Antibody Fv design against a YCII-related domain-containing protein from Actinomycetes

Target sequence: MYVILIDYTSELEDIDSALDAHGIWLNENYAAGRFLASGRREPRTGGVILAANRPREEIEAAVAKDPFALRGLAKHAIVEFHPSRVADDSLAKLFGD

Starting heavy and light chains, each numbered sequentially: VH: QVQLQQSGAELSKPGASVKMSCKASGYTSTNLTIHWIKQRPGQGLEWIGYIWLKDGFTEYNQNFKDKATLTADKSSSTAYMELSSLTSEDSAVYYCARLGTEKSYWGQGTTLTVSS VL: DIQLTQSPSSLAVSAGDNVTMSCKSSQSLLSEYEGGQLLAWYQQKPGQSPKLLIYWASTRQSGVPDRFTGSGSGTDFTLTISRVQVEDLAIYYCHQFHPPLTFGGGTKLEIK

Predicted starting complex, target first:
């Protein structure tokens, strides 16, 4: 599984001008089953995306198409992890074992 | 300090064109957006479109795509708007602005009067 | 395109009154991925550029008095001004940030 960390490198006004396109990109990746959850950071310095257990190359290709990446507005880091402990049995299904 | 300085008032005739400017200062990057907004006397606010200063990418309100042309000079951090085929309906104050969901910065406005 | 309909178009009140104005959107303004209502309120005083008062439907901009309160969600939003003061004479616009960007028709507030 992956955590995608988005760090804004531009003014919020310029991020916000690409916000609609970023939302469309999120929707496409939710529909494809690549993204499981996402949200903005507090304070508003970027975002976090929880991505499904897919080939790393597939996640990298999706991230490269983020309008924030294409416009040079943010940096993305892709952290792969293997969940070994969960708080609840209902959460175990998210991790695919 | 962030500032948007617009060019002075314009008086034009029907059928002519006019070009006005908006200079952004107080920024360290050219990866900036400038939005343009029209306000007719006693009327509300209409979004015209925006431009990215770095590469000149634009999006327009469909109602203005045949009226307004947005351009930029990133070396001077200046956005331009040209209005063509002027009519009395183009008489308005035109604002440039940096529009965010949580912040905005507005120029002082440029008044255009189109009279026969 | 998202239409914003404001009501009333104008009102006149005495200083010290409370006022409420409405903004209705043709579509939900909930940003599921940003986690809030993408609705702003602007104040425009005579001869001035618009000034942002409220963003994300209910958050006051820095320096805006707490007598200005934004509320609502989805398609129905309100701006309330408690104990209206003479300097609150302005036109108030709601604004949404989904392209093409749109503004409401405005509510003109006059103080008797």

All structures and binding effects described here were computed, and none was measured.

Step 1 changed heavy Gly100 to Arg in CDR-H3, and the predicted effect was much weaker binding than in the starting design. The glycine had only grazed target Glu13 and Asp16. The arginine formed salt bridges with target Glu13 and Asp14, but the antibody sat in a different pose. The original arrangement may have had no room for a large side chain, even one of suitable charge. The starting design remained the current lead.

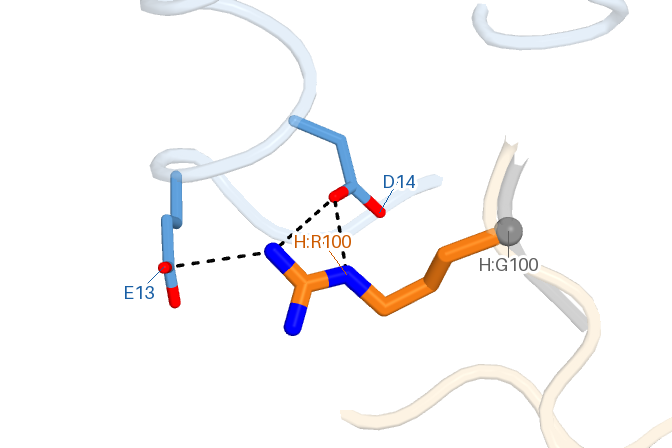
Heavy Gly100 to Arg near target Glu13 and Asp14, with the old binder laid onto the new pose, the old side chain gray, the new one orange and target residues blue. Only one of the repeated predictions is pictured each time, with dashes for its possible hydrogen bonds; a bond that most other predictions lack is treated as absent in the text.

Step 2 changed the neighbouring heavy Leu99 to Arg, giving what was predicted to be a weaker binder than the current lead. Both side chains only brushed target Glu13 and Ser17, so the new charge found no salt bridge. Heavy Tyr27 also lost its packing against target Glu11. The change was dropped.

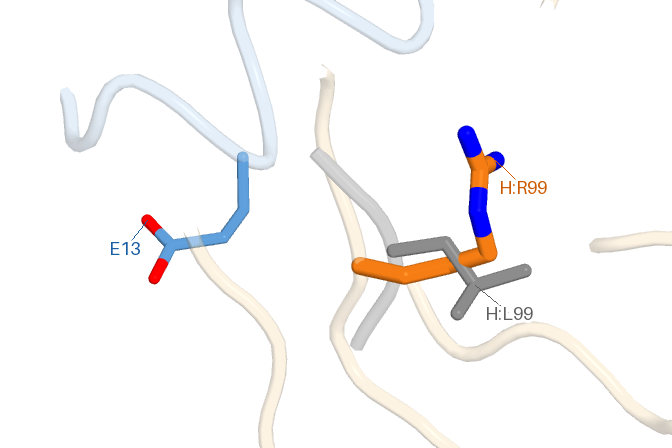
Heavy Leu99 to Arg, shown with target Glu13.

Step 3 combined heavy Leu32 to Pro with light Glu32 to Phe, Tyr33 to Phe and Glu34 to Asp. The model suggested that recognition of the target was about the same. In CDR-L1, light Tyr33 had packed against target Leu26, Asn27 and Tyr30 and hydrogen-bonded to Asn27, whereas the phenylalanine lay against Gly39 and Arg40. Light residue 34 traded its salt bridge with target Arg44 for one with Arg40, which heavy Glu102 let go. Position 32 made little or no contact in either chain. Gains and losses may have cancelled, and none of the changes was kept.

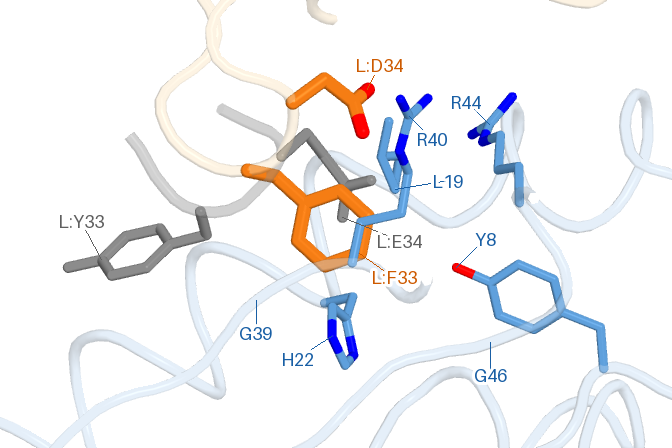
Light Tyr33 to Phe and Glu34 to Asp, with target residues including Gly39, Arg40 and Arg44.

Step 4 changed light Tyr33 to Trp, and predicted binding went up. The tryptophan gave up the tyrosine's contacts with target Asn27 and Tyr30 but kept Leu26, and settled among Ile6, His22, Ser38, Gly39, Gly47, Ile49 and Phe68. It also hydrogen-bonded to target Tyr8 and made a backbone-to-backbone hydrogen bond with Arg40. The larger ring appeared to fill a mostly nonpolar pocket between helix and strands while still offering a polar group. That evidently outweighed losses elsewhere, including the salt bridge from heavy Glu102 to target Arg40, and this variant became the current lead.

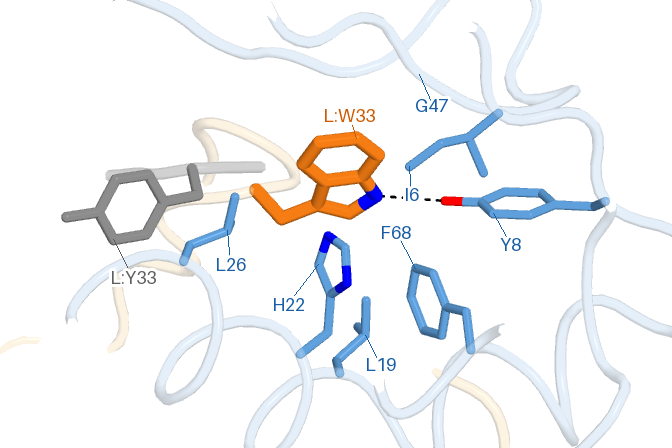
Light Tyr33 to Trp, with target Ile6, Tyr8, Leu19, His22, Leu26, Gly47 and Phe68.

Step 5 changed heavy Leu99 to Phe, and the resulting antibody was expected to bind about as well as the current lead. Like leucine, phenylalanine only skimmed target Glu13 and Ser17, although light His98 lost its packing on target Asp20. The position seemed to accept another hydrophobic residue without profiting from it, so leucine stayed.

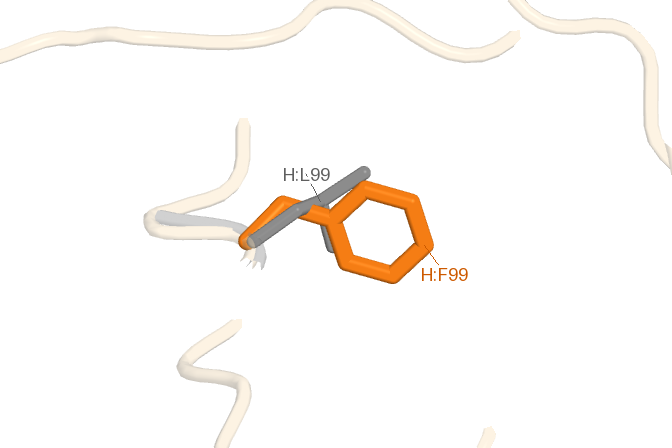
Heavy Leu99 to Phe, with no target residue close enough to be drawn.

Step 6 made four light-chain changes: Trp33 to Phe, Glu34 to Asp, Phe97 to Leu and His98 to Arg. The target was predicted to be engaged less well than by the current lead. Phe33 touched target Leu19, His22, Leu26 and Arg40, but missed Ile6, Ile49, Phe68 and the hydrogen bond to Tyr8. Asp34 kept the salt bridge with target Arg44. In CDR-L3, Leu97 lost the packing on target Asp16, and Arg98 barely reached Asp20. The emptier pocket was a plausible cause, though the changes could not be separated. All were discarded.

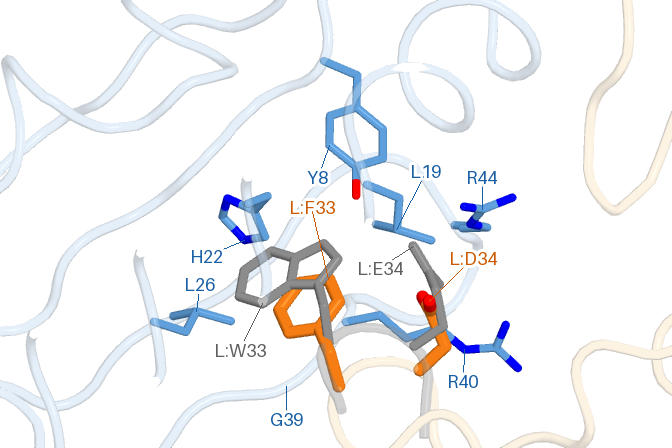
Light Trp33 to Phe and Glu34 to Asp, with target residues including Tyr8, His22, Leu26, Arg40 and Arg44.

Step 7 changed heavy Asn31 to Leu in CDR-H1, and binding was expected to weaken. The asparagine had hydrogen-bonded to the backbone of target Arg71 and Gly72. Leucine has no polar side-chain group to do this and merely grazed target Asp14, which probably explained the decline. A new salt bridge from light Glu34 to target Arg40 did not make up for it, and asparagine was retained.

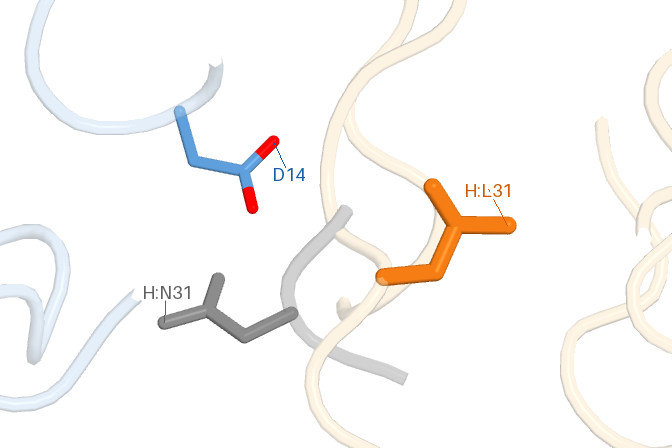
Heavy Asn31 to Leu near target Asp14, with the old binder laid onto the new pose.

Step 8 combined heavy Gly100 to Leu with light Glu34 to Gln, Phe97 to Ile and Pro99 to Ser. Against the current lead, this was predicted to be a far weaker binder. The model could not place it reliably, so its contacts were unknown. The set removed the charge that had paired with target Arg44, replaced residues that had packed on Asp16 and Asp20, and again put bulk at heavy position 100. No single change could be blamed, and none was carried forward.

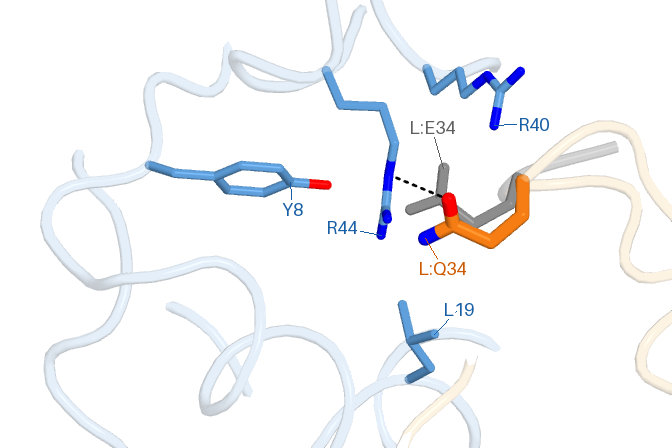
Light Glu34 to Gln, with target Tyr8, Leu19, Arg40 and Arg44.

Step 9 tried heavy Leu99 to Arg again, now alongside light Trp33, and the model suggested that it hindered recognition. Arginine, like leucine, hardly met target Glu13 and Ser17, while heavy Lys103 gained packing on Glu13. These contacts did not explain the decline. Since phenylalanine had been tolerated and arginine had fared worse twice, the loop itself may have needed a hydrophobic residue here. Leucine stayed.

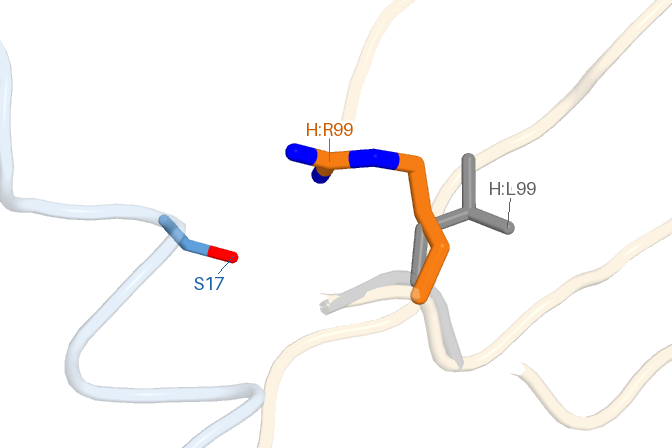
Heavy Leu99 to Arg, shown with target Ser17.

Step 10 changed heavy Lys103 to Asn in CDR-H3, and predicted binding stayed about level. The lysine had only brushed target Glu13, whereas asparagine packed against it and formed a hydrogen bond. On an exposed carboxylate, such a bond competes with water, and its value may also have been offset by losing a positive charge near an acidic patch. The change was not kept.

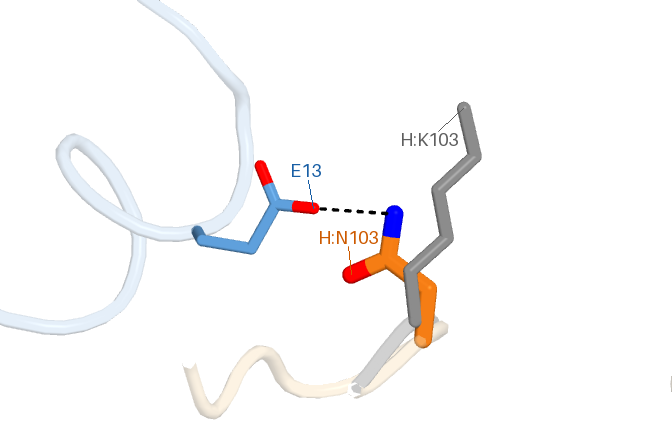
Heavy Lys103 to Asn, shown with target Glu13.

Step 11 changed light His98 to Arg by itself, and the variant was expected to bind much as the current lead did. Histidine had both packed on target Asp20 and hydrogen-bonded to it. Arginine kept only the packing, forming no salt bridge despite its opposite charge. Nearby, light Phe97 lost contact with target Asp16. The result suggested that this change alone had not caused the decline in step 6. Histidine was retained.

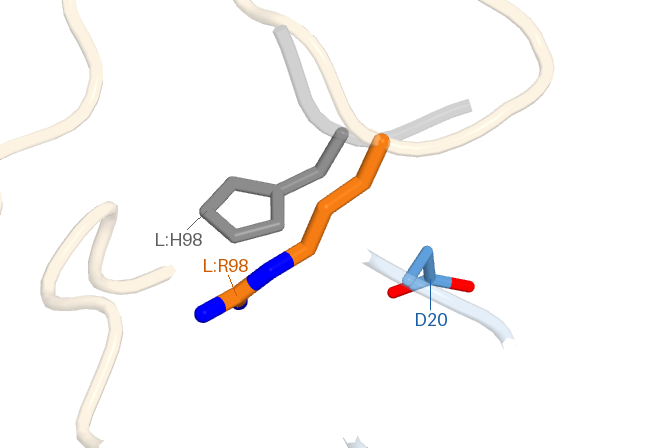
Light His98 to Arg, shown with target Asp20.

Step 12 changed light Pro99 to Lys in CDR-L3, and the target was engaged about equally well in the prediction. Proline had packed on target Asp20. The lysine instead hydrogen-bonded to the backbone of target Ser17, and its own backbone bonded to Asp20. Neither it nor light His98 now packed on Asp20, so the polar gains may simply have balanced the lost packing. The current lead was unchanged.

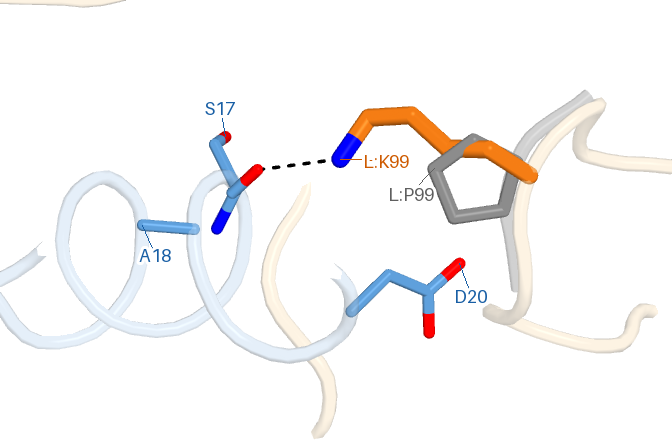
Light Pro99 to Lys, with target Ser17, Ala18 and Asp20.

Step 13 changed heavy Gly100 to Ala, and the predicted result was much weaker binding. Where glycine had grazed target Glu13 and Asp16, alanine packed on Leu12 and Glu13. Neighbouring loop residues gained contacts with target Glu11, Leu12 and Glu13, while heavy Thr101 lost its packing on Asp16. Even a methyl group thus seemed to shift CDR-H3. Every replacement tried here had fared badly, suggesting that the loop needed glycine's small size or backbone freedom, and glycine stayed.

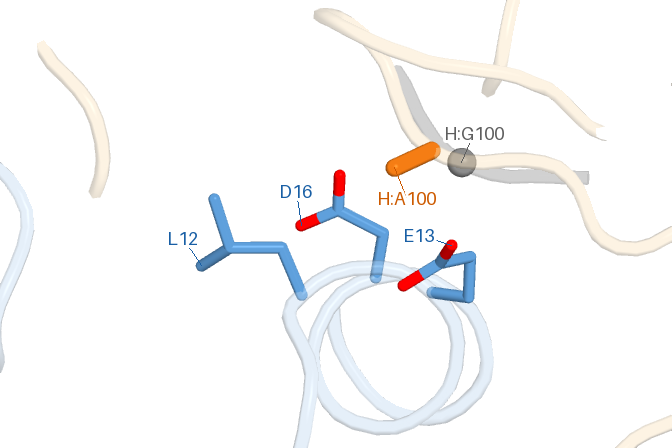
Heavy Gly100 to Ala, with target Leu12, Glu13 and Asp16.

Step 14 changed light Pro99 to Leu, giving a variant modelled as a stronger binder than the current lead. Leucine packed on target Asp20 as proline had, and added a backbone hydrogen bond to it, plausibly through the amide hydrogen that proline lacks. Lysine had gained that bond without the packing, so having both may have mattered. Light Trp33 also picked up target Leu19, while light Phe97 lost Asp16. This variant became the current lead.

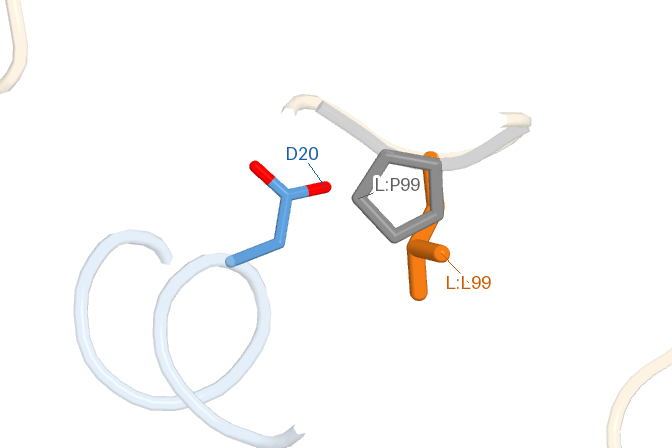
Light Pro99 to Leu, shown with target Asp20.

Step 15 combined heavy Lys103 to Arg with light Ser31 to Asn, Glu32 to Phe and Gln37 to Leu. The model suggested that the set enhanced recognition. Where lysine had barely reached target Glu13, arginine packed against it and formed salt bridges with both Glu11 and Glu13, as its broad guanidinium group is suited to do. None of the new light residues held a steady target contact. Heavy Tyr50 gained a hydrogen bond to the backbone of target Ser17, as heavy Trp52 lost its packing there. The arginine offered the most direct explanation, but it was never tested alone. All four changes entered the current lead.

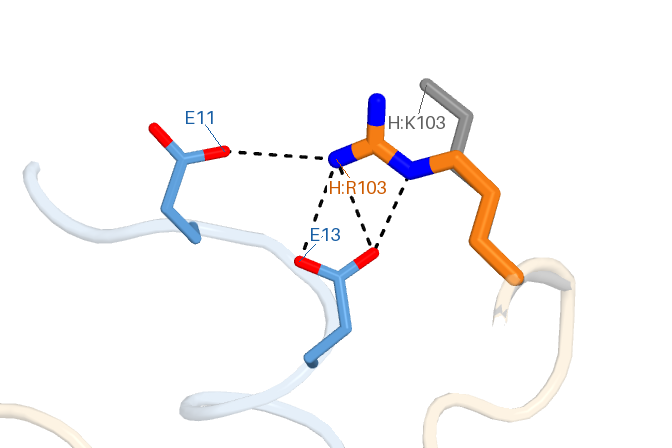
Heavy Lys103 to Arg, with target Glu11 and Glu13.

Step 16 changed heavy Leu32 to Asn in CDR-H1, and computed binding held about steady. Leucine had only skimmed target Asp14, while asparagine hydrogen-bonded to it. Heavy Thr33 and Arg98 already engaged that aspartate, so a further partner may have added little. The change was not adopted.

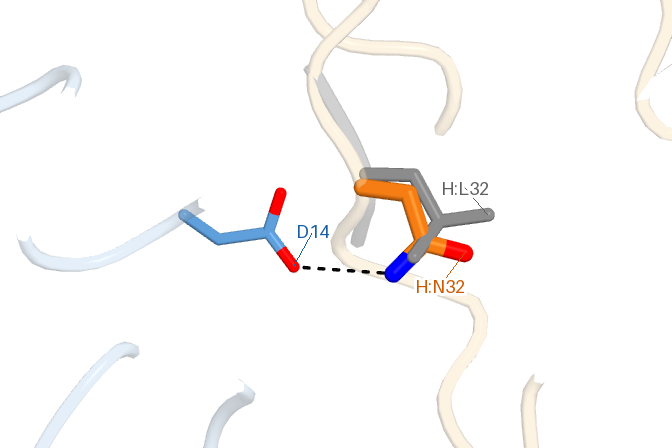
Heavy Leu32 to Asn, shown with target Asp14.

The best design overall came from step 15. It carried heavy Lys103 to Arg and light Ser31 to Asn, Glu32 to Phe, Tyr33 to Trp, Gln37 to Leu and Pro99 to Leu. It was predicted to bind far better than the starting design, with a confidently modelled interface.

Final sequences: VH: QVQLQQSGAELSKPGASVKMSCKASGYTSTNLTIHWIKQRPGQGLEWIGYIWLKDGFTEYNQNFKDKATLTADKSSSTAYMELSSLTSEDSAVYYCARLGTERSYWGQGTTLTVSS VL: DIQLTQSPSSLAVSAGDNVTMSCKSSQSLLNFWEGGLLLAWYQQKPGQSPKLLIYWASTRQSGVPDRFTGSGSGTDFTLTISRVQVEDLAIYYCHQFHLPLTFGGGTKLEIK

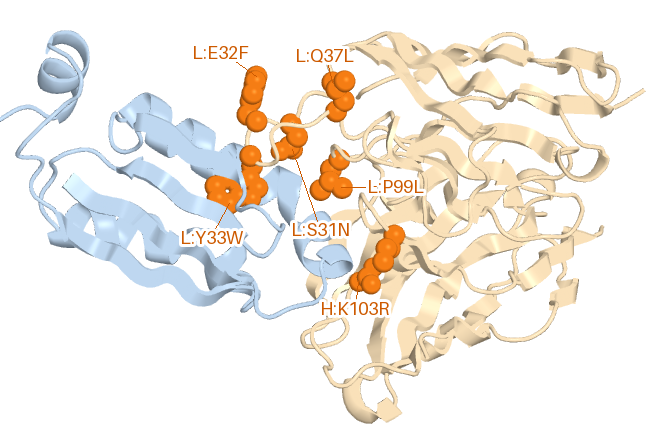
The whole final complex, with the target pale blue, the binder pale orange and side chains that differ from the start as orange spheres.

Overall, the predictions favored tryptophan at light 33, filling the target pocket around Ile6, Leu26, Ile49 and Phe68 and hydrogen-bonding to Tyr8. Along the target's acidic stretch, they favored positive or polar partners: heavy Arg103 for Glu11 and Glu13, heavy Arg98 for Glu13 and Asp14, heavy Thr33 for Asp14 and Ser17, and heavy Thr101 for Asp16. Target Asp20 was best served by leucine at light 99, beside light His98. Acidic light Glu34 and heavy Glu102 paired with target Arg44, while heavy Asp55 and Trp52 met Arg71, whose backbone suited the polar amide of heavy Asn31.

The predictions argued against replacing heavy Gly100, putting arginine at heavy 99 or putting leucine at heavy 31, and probably against a smaller ring at light 33. Extra hydrogen bonds to the acidic surface brought little alone, and positive charge appeared useful only where it reached a carboxylate without disturbing CDR-H3.